The target is a TNase-like domain-containing protein from Alphaproteobacteria, and the sequence used here may be just one domain of it. The site is a largely helical surface, with neighboring loops, that mixes small hydrophobic side chains with polar and charged ones. The binder is a 123-residue nanobody.

Target sequence: MIRTMAGATIAALAVAGLATTAAARRYQPPSSPLPIAATTGVPTSIHDGDTFRFGKLRVRVWGIDAPELETQFGPAARAQLVQLVADRRVTCRDTGKRNHDRIVAQCWNWQGIDLAAAMTRTGWAVNWSTFSHGRYLADQQAAQRERRGVFAYGVQPWR

Starting nanobody: QVQLVESGGGLVQAGGSLRLSCAASGRTSSINPMGWFRQAPGKERESVAAIFTVGGYTHYADSVKGRFTISRDNSKNTVYLQMNSLKPEDTAVYYCAAQVLVLRGGFDVKHYWGQGTQVTVSS

Computed backbone of the complex, before any changes:
Amino acid sequence: MIRTMAGATIAALAVAGLATTAAARRYQPPSSPLPIAATTGVPTSIHDGDTFRFGKLRVRVWGIDAPELETQFGPAARAQLVQLVADRRVTCRDTGKRNHDRIVAQCWNWQGIDLAAAMTRTGWAVNWSTFSHGRYLADQQAAQRERRGVFAYGVQPWR
Amino acid sequence: QVQLVESGGGLVQAGGSLRLSCAASGRTSSINPMGWFRQAPGKERESVAAIFTVGGYTHYADSVKGRFTISRDNSKNTVYLQMNSLKPEDTAVYYCAAQVLVLRGGFDVKHYWGQGTQVTVSS
């Protein structure tokens, strides 16, 4: 998997002031013209709220955990990710970590929105601090306070 | 902005039926999900049913499964709650709600609520 990523599949390369608000998380273009381990493409399938594919390449969204597809809220979480991606290009930065046969990557949609942040802020995923080092905790806390996504239904964070 | 207008509440005998409607207007393309909550006197607001834009997935509270059906008219941005086999315990103010992902200038998540419609089920 990792040995083929730099050269294998995604040809689209490059295969997002006074910013004081976390709610205004716009994509910042990389300062480097060719980020290593970056992959850009249109996802060919979305499996659940934290896993999708670029063809044969399975991607696990870094730092969050979404309900599994077979569970009560799995289909809702998947639908939110489908909406965020909107059949458009997604850019992923490979973290170098692997989860089973998936690369673990930080990903942004075509508008530069961090997928993990949005999935967490909508309440359809939870922050997984062991891996994220708290990066999405504020998004989760906002979803909890506003009773968004799973939190509208009395679910407690499971990570 | 999104505005939600509920209708269809009223007084009904136990065992009867009512159909609630919620029309959404404004910037409705990013609504996901849309649904119904209720609040009985002295109780916290609770979820009743929700419908999702993609895949048509629905969710129901255990207390209403098999009796209530949520549906959507895609052409009118209107969601319906068909309530059958009503019980006195279903007496509450019913609120339409929508969760909206706002992508202008970054992203944010907003909730919109209707003003509520009273449903009273007499024995």
């Amino acid at each position: 998997m990792i040995r083929t990523m730099a050269g294998a599949t995604i040809a689209a390369l490059a295969v997002a002031g006074l910013a004081t608000t976390a709610a205004a998380r716009r994509y910042q273009p990389p300062s480097s013209p060719l980020p290593i381990a970056a992959t850009t493409g249109v996802p060919t399938s979305i499996h659940d709220g934290d896993t999708f594919r670029f063809g044969k390449l399975r991607v696990r969204v870094w730092g969050i955990d979404a309900p599994e597809l077979e569970t009560q809220f799995g289909p809702a979480a998947r639908a939110q990710l489908v909406q965020l991606v909107a059949d458009r290009r997604v850019t992923c930065r490979d973290t170098g970590k692997r989860n089973h046969d998936r690369i673990v990557a930080q990903c942004w949609n075509w508008q530069g929105i961090d997928l993990a942040a949005a999935m967490t802020r909508t309440g359809w995923a939870v922050n997984w601090s062991t891996f994220s080092h708290g990066r999405y905790l504020a998004d989760q806390q906002a979803a909890q306070r506003e009773r968004r996504g799973v939190f509208a239904y009395g679910v407690q964070p499971w990570r | 902005q999104v505005q939600l207008v509920e209708s269809g509440g009223g007084l009904v005998q136990a065992g009867g039926s009512l159909r609630l409607s919620c029309a959404a207007s404004g910037r409705t393309s990013s609504i996901n999900p849309m649904g119904w909550f209720r609040q009985a006197p002295g109780k916290e607001r609770e979820s009743v049913a929700a419908i999702f834009t993609v895949g048509g997935y629905t969710h129901y509270a255990d207390s209403v499964k098999g009796r209530f059906t949520i549906s959507r008219d895609n052409s009118k941005n209107t969601v319906y709650l068909q309530m059958n086999s009503l019980k006195p315990e279903d007496t509450a103010v019913y609120y339409c709600a929508a969760q909206v992902l706002v992508l202008r200038g970054g992203f944010d998540v907003k909730h919109y609520w209707g003003q509520g419609t009273q449903v009273t089920v007499s024995s």

Every structure and binding outcome here is predicted, and none is measured. Numbering runs sequentially along each chain, with no antibody numbering scheme. Binder residues go by position, and target residues by letter and number. Each variant is built on the current lead and compared with it, beginning with the starting nanobody.

## Glycine at 107

How does F to G at position 107 stack up against the current lead? Its predicted binding falls behind. This CDR3 phenylalanine rests against the target's I113, A117, A118 and R121. With glycine, the model cannot place the binder reliably, probably because that largely hydrophobic patch loses its cover and the loop gains flexibility.

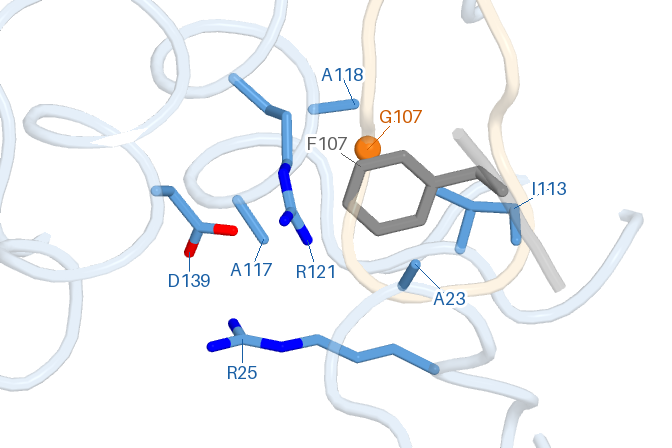
F to G at position 107, overlaid on the earlier pose near I113, A117, A118 and R121, with the old side chain gray, the new one orange and target residues blue. In every panel, a dashed line is a polar contact in that particular model; the text follows the consensus of the predictions, so the two can differ.

## Proline at 29, phenylalanine at 109

What's the likely effect of S to P at position 29 together with V to F at position 109? Likely a loss in binding. The CDR1 serine only grazes the target's Q83, while the CDR3 valine sits against R121, T122 and R148 and hydrogen-bonds to R148 through its backbone. The variant has no dependable pose. The larger ring may crowd the site, but the proline could also be responsible.

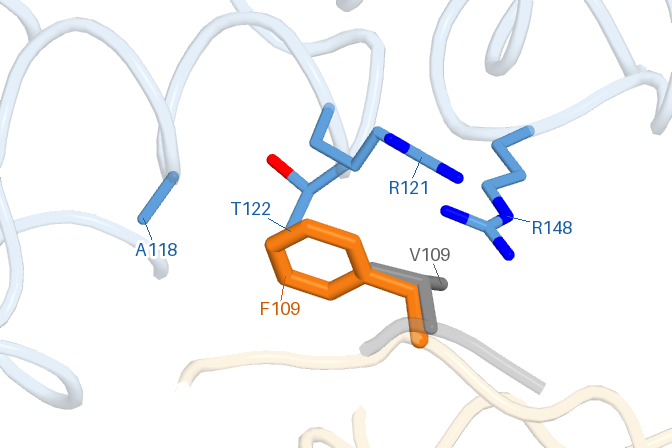
V to F at position 109, with the target's A118, R121, T122 and R148.

## Threonine at 55, glutamate at 99

Do G to T at position 55 and Q to E at position 99 make a stronger binder, a weaker one, or no difference? A much stronger one, the model predicts, and it becomes the current lead. In CDR2, threonine reaches the target's A79 and V82, where glycine had no steady contact. In CDR3, glutamate gives up glutamine's hydrogen bonds to the T122 and G149 backbone and only brushes R148.

The binder also shifts. Position 32 meets Q83, position 44 forms a salt bridge with R147, and position 47 hydrogen-bonds to Y153, while positions 33, 54 and 109 leave W124, A79 and T122, respectively. Threonine's methyl group plausibly suits its hydrophobic neighbors, but neither change can be credited alone.

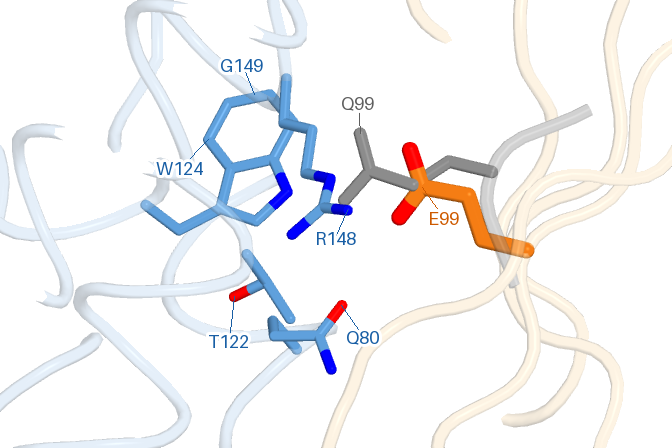
Q to E at position 99, with the target's T122, W124, R148 and G149.

## Leucine at 52, phenylalanine at 101

After F to L at position 52 and L to F at position 101, how does the binder compare with the current lead? It is predicted to bind far worse. The CDR2 phenylalanine lies against the target's A76, A79 and W124, whereas the CDR3 leucine just skims L84 and T122. No reliable pose remains, and this variant alone cannot say which change is responsible.

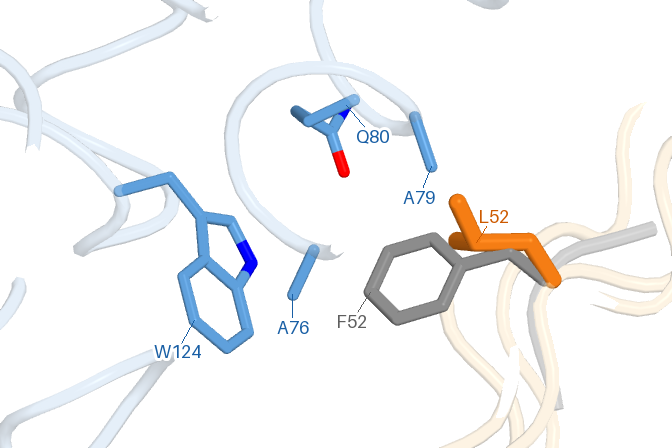
F to L at position 52, overlaid on the earlier pose beside A76, A79, Q80 and W124.

## Tyrosine at 32

Does N to Y at position 32 improve affinity? No, predicted affinity holds about steady, and the lead stays. The CDR1 asparagine leans on the target's Q83, which tyrosine hardly reaches. The binder shifts and position 53 gains a backbone hydrogen bond to Q83, so one interaction may offset the other.

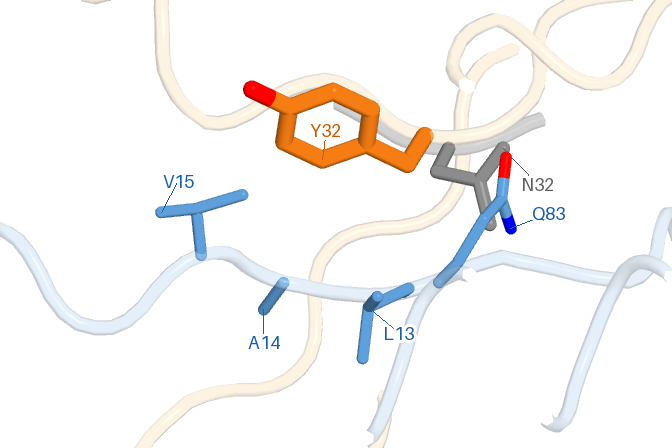
N to Y at position 32 near the target's Q83, with the old binder overlaid on the new pose.

## Tyrosine at 55

How does T to Y at position 55 measure up to the current lead? It lands far behind in predicted binding. Threonine fits against the target's A79 and V82, but with tyrosine the model finds no convincing placement. This spot in CDR2 seems to have room for a compact side chain and little more.

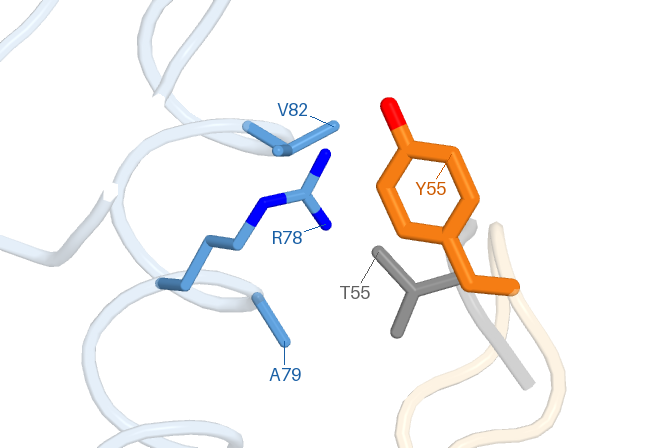
T to Y at position 55, overlaid on the earlier pose beside R78, A79 and V82.

## Leucine at 52

What should we expect from F to L at position 52 by itself? Likely a large loss in binding. The pose again becomes uncertain, so this change does damage without help from position 101. Leucine is hydrophobic too, which suggests that spanning the target's A76, A79 and W124 takes the breadth of a flat ring.

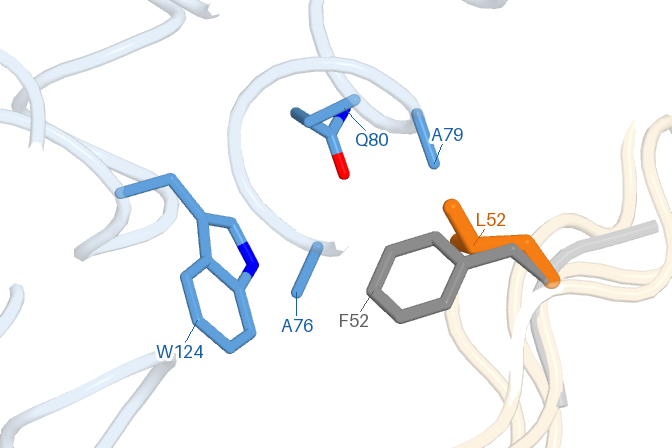
F to L at position 52 alone, overlaid on the earlier pose beside A76, A79, Q80 and W124.

## Tyrosine at 54

Is V to Y at position 54 stronger, weaker or unchanged? Stronger in predicted binding, and it becomes the current lead. The CDR2 valine touches only the target's Q83. After a shift in pose, tyrosine lies along V82, Q83 and A86, hydrogen-bonds to D87, and makes a backbone hydrogen bond with Q83. A ring with a polar tip seems well matched to a helix surface that ends in an acidic residue.

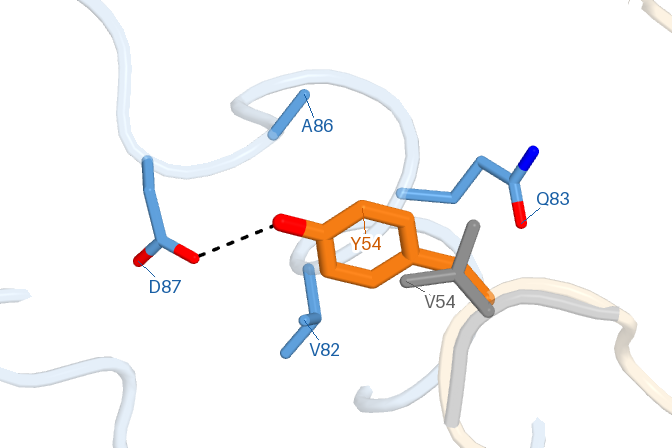
V to Y at position 54 beside V82, Q83, A86 and D87, with the old binder overlaid on the new pose.

## Isoleucine at 107

Following F to I at position 107, how does the binder compare with the current lead? Its modelled binding is much worse. Isoleucine still meets the target's I113, A117, A118 and R121, and even adds a backbone hydrogen bond to R121. But the binder moves, framework positions 37 and 47 lose A152, and the aspartate at position 108 loses its salt bridge with R121. The phenylalanine ring may therefore help seat the whole binder.

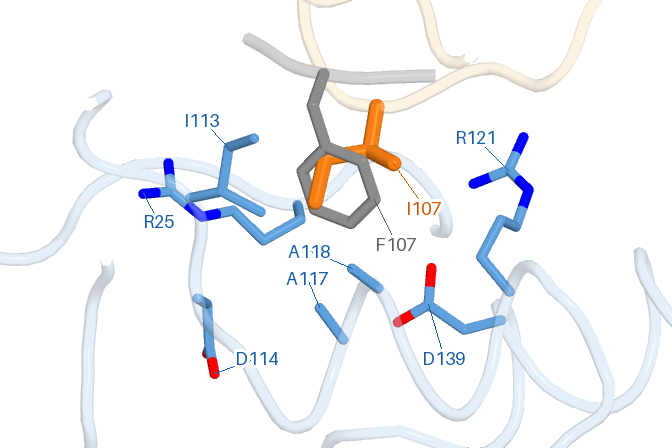
F to I at position 107, with the target's I113, A117, A118 and R121.

## Leucine at 106

Can G to L at position 106 raise affinity? No, predicted affinity drops sharply, and the pose becomes unreliable. This CDR3 glycine has no steady target contact, so lost contacts don't explain the result. The loop may need a backbone shape that glycine adopts easily, or it may lack room for leucine.

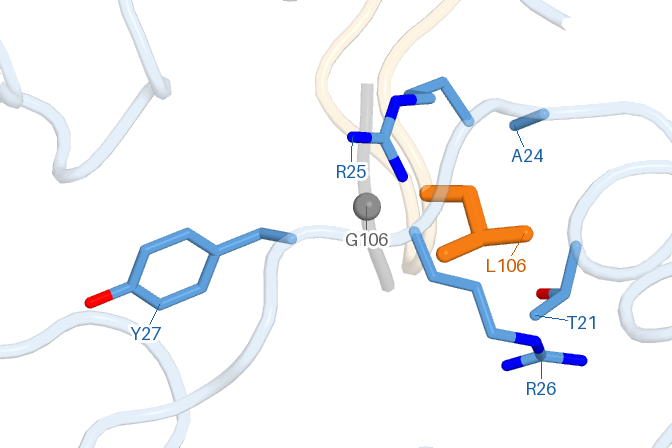
G to L at position 106, overlaid on the earlier pose near A24, R25, R26 and Y27.

## Phenylalanine at 57

Where does Y to F at position 57 stand against the current lead? Far behind in predicted binding. The CDR2 tyrosine covers the target's P75, A76 and A79. Removing just its hydroxyl leaves the model unsure where the binder sits. That hydroxyl has no evident hydrogen bond to the target, so the contacts don't account for the loss.

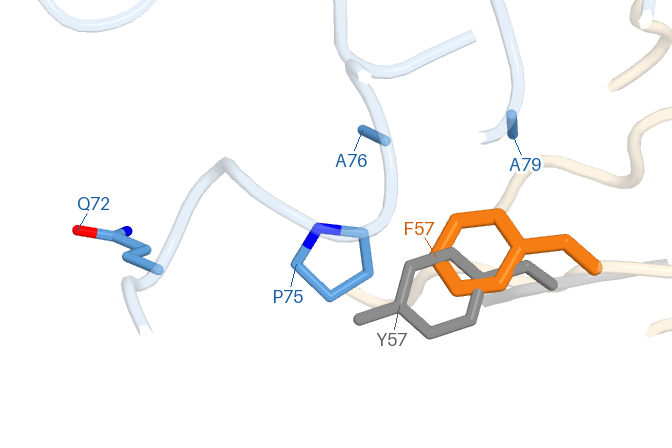
Y to F at position 57, with the target's Q72, P75, A76 and A79.

## Leucine at 57

What's the likely effect of Y to L at position 57? Likely a steep loss in binding, with no trustworthy pose. Leucine may cover the target's P75, A76 and A79 poorly, but phenylalanine also falls short, so a missing ring cannot be the whole explanation.

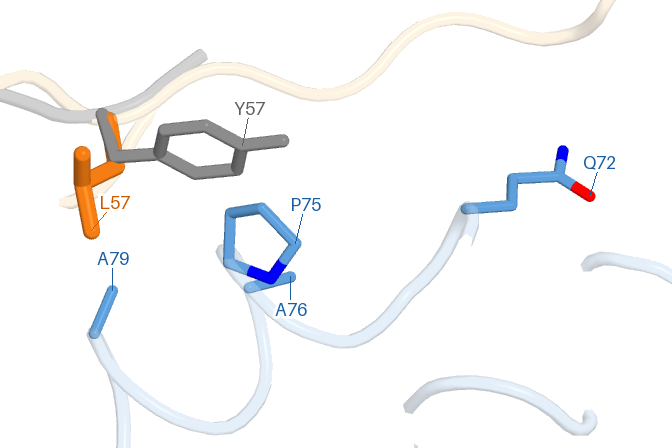
Y to L at position 57, overlaid on the earlier pose beside Q72, P75, A76 and A79.

## Glutamine at 54, methionine at 57

Do Y to Q at position 54 and Y to M at position 57 strengthen binding, weaken it, or leave it alone? They weaken it greatly in the prediction, and no settled pose emerges. Flexible chains replace both CDR2 tyrosines, one running from the target's V82 to D87 and the other covering P75, A76 and A79. Either change could contribute.

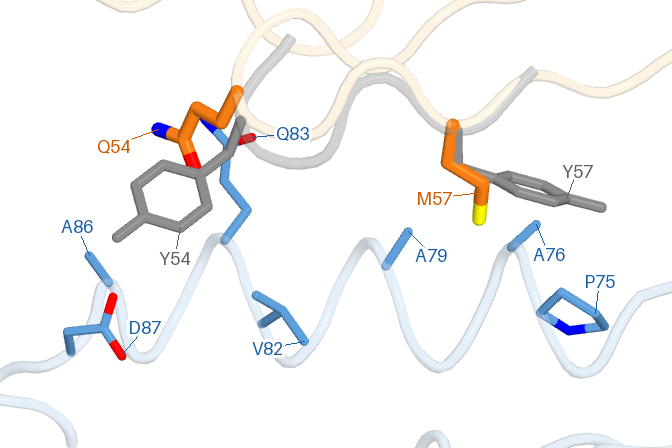
Y to Q at position 54 and Y to M at position 57, overlaid on the earlier pose near P75, A79, Q83 and D87.

## Aspartate at 53

With T to D at position 53, how does the binder compare with the current lead? It is expected to bind far worse, and the model cannot position it with confidence. The threonine makes only glancing contact with the target's Q83, which explains little. Aspartate may disturb the shape of CDR2 or put a charge where it has no partner.

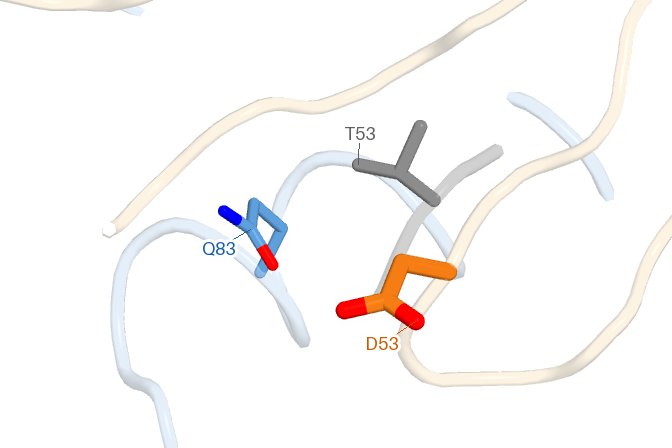
T to D at position 53, with the target's Q83.

## Arginine at 111

Does H to R at position 111 improve affinity? Yes, predicted affinity rises greatly, and this variant becomes the current lead. The CDR3 histidine has no steady contact in the previous lead, while arginine hydrogen-bonds to the backbone of the target's E146 and R147. Its length and hydrogen-bond donors probably let it reach backbone carbonyls that histidine cannot.

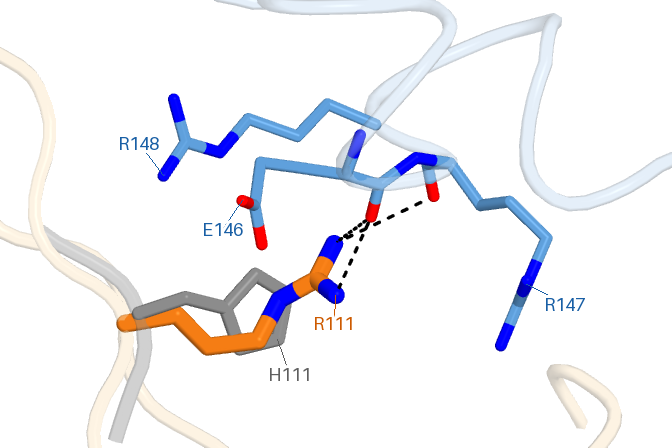
H to R at position 111, with the target's E146, R147 and R148.

## Glycine at 109

How does V to G at position 109 stack up against the current lead? Its predicted binding trails by a wide margin. Valine nestles against the target's R121 and R148, with a backbone hydrogen bond to R148. Glycine loses that bond and scarcely contacts either. Position 99 trades its packing against R148 for a salt bridge, and position 111 now leans on R148, but these gains apparently cannot replace valine's fit.

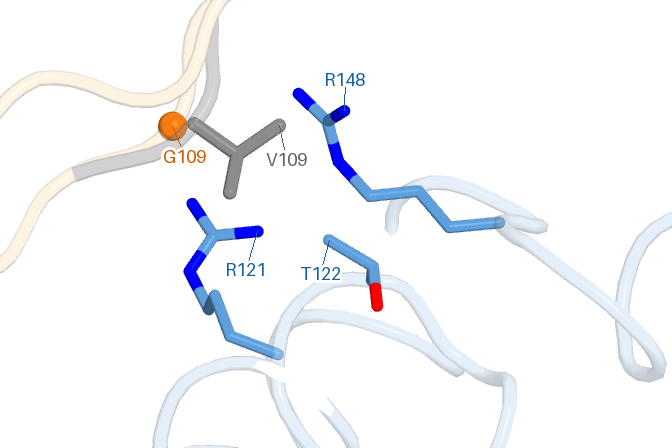
V to G at position 109, with the target's R121, T122 and R148.

## Phenylalanine at 57, with arginine at 111

What's the likely effect of Y to F at position 57 on the current lead? Likely a loss in binding, though a smaller one than before. This time the pose holds, perhaps steadied by the arginine at position 111, and phenylalanine keeps the contacts with the target's P75, A76 and A79. Those contacts still don't reveal why the hydroxyl helps.

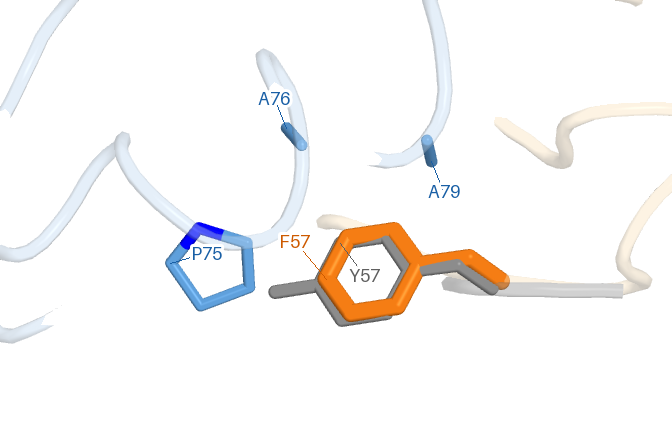
Y to F at position 57, beside the target's P75, A76 and A79.

## Tyrosine at 105

Does G to Y at position 105 give a stronger binder, a weaker one, or no change? Essentially no change in predicted binding, so the lead stays. The CDR3 glycine brushes the target's Y27, and tyrosine makes no lasting contact. The ring seems to be tolerated because it stays clear of the interface.

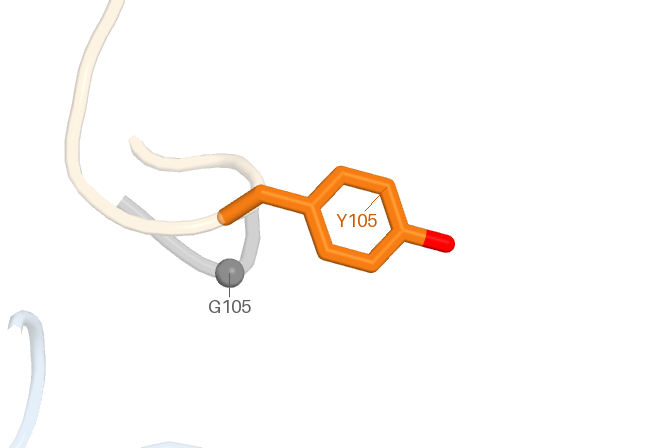
G to Y at position 105, with no target residue close enough to be drawn.

## What this target wants

The best design overall carries V to Y at position 54, G to T at position 55, Q to E at position 99 and H to R at position 111. It is predicted to bind far better than the starting nanobody, with a confidently modelled interface.

Final nanobody: QVQLVESGGGLVQAGGSLRLSCAASGRTSSINPMGWFRQAPGKERESVAAIFTYTGYTHYADSVKGRFTISRDNSKNTVYLQMNSLKPEDTAVYYCAAEVLVLRGGFDVKRYWGQGTQVTVSS

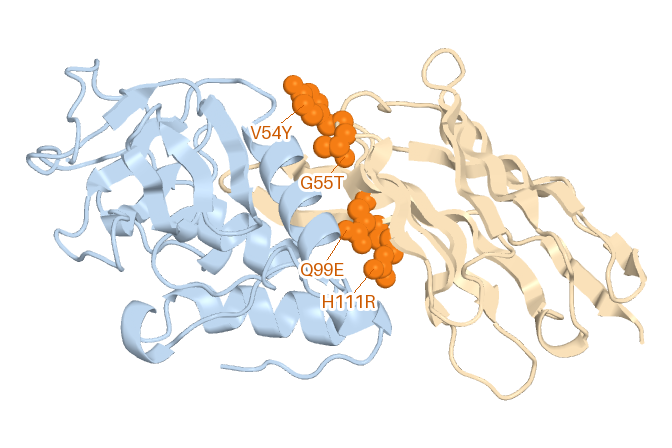
The final complex, with the target pale blue, the binder pale orange and side chains that differ from the start as orange spheres.

In CDR2, the predictions favor rings laid along the target's helix: phenylalanine at position 52 over A76, A79 and W124, tyrosine at position 54 reaching D87, and tyrosine at position 57 over P75, A76 and A79. Compact threonine fits at position 55, although its benefit is never separated from that of glutamate at position 99.

In CDR3, they favor phenylalanine at position 107 on the patch around the target's I113 and A118, valine at position 109 against R121 and R148, and arginine at position 111 bonding to the E146 and R147 backbone. The salt bridge from position 108 to R121 and the hydrogen bond from framework position 47 to Y153 also look worth preserving, though neither position is changed directly.

The predictions argue against replacing the rings at positions 52, 57 and 107 with aliphatic side chains, dropping the hydroxyl at position 57, or stripping position 109 to glycine. They also disfavor tyrosine at position 55, aspartate at position 53 and leucine at position 106, the last two showing that a residue can matter even with little target contact. Tyrosine at position 32 or 105 is tolerated but brings no predicted gain.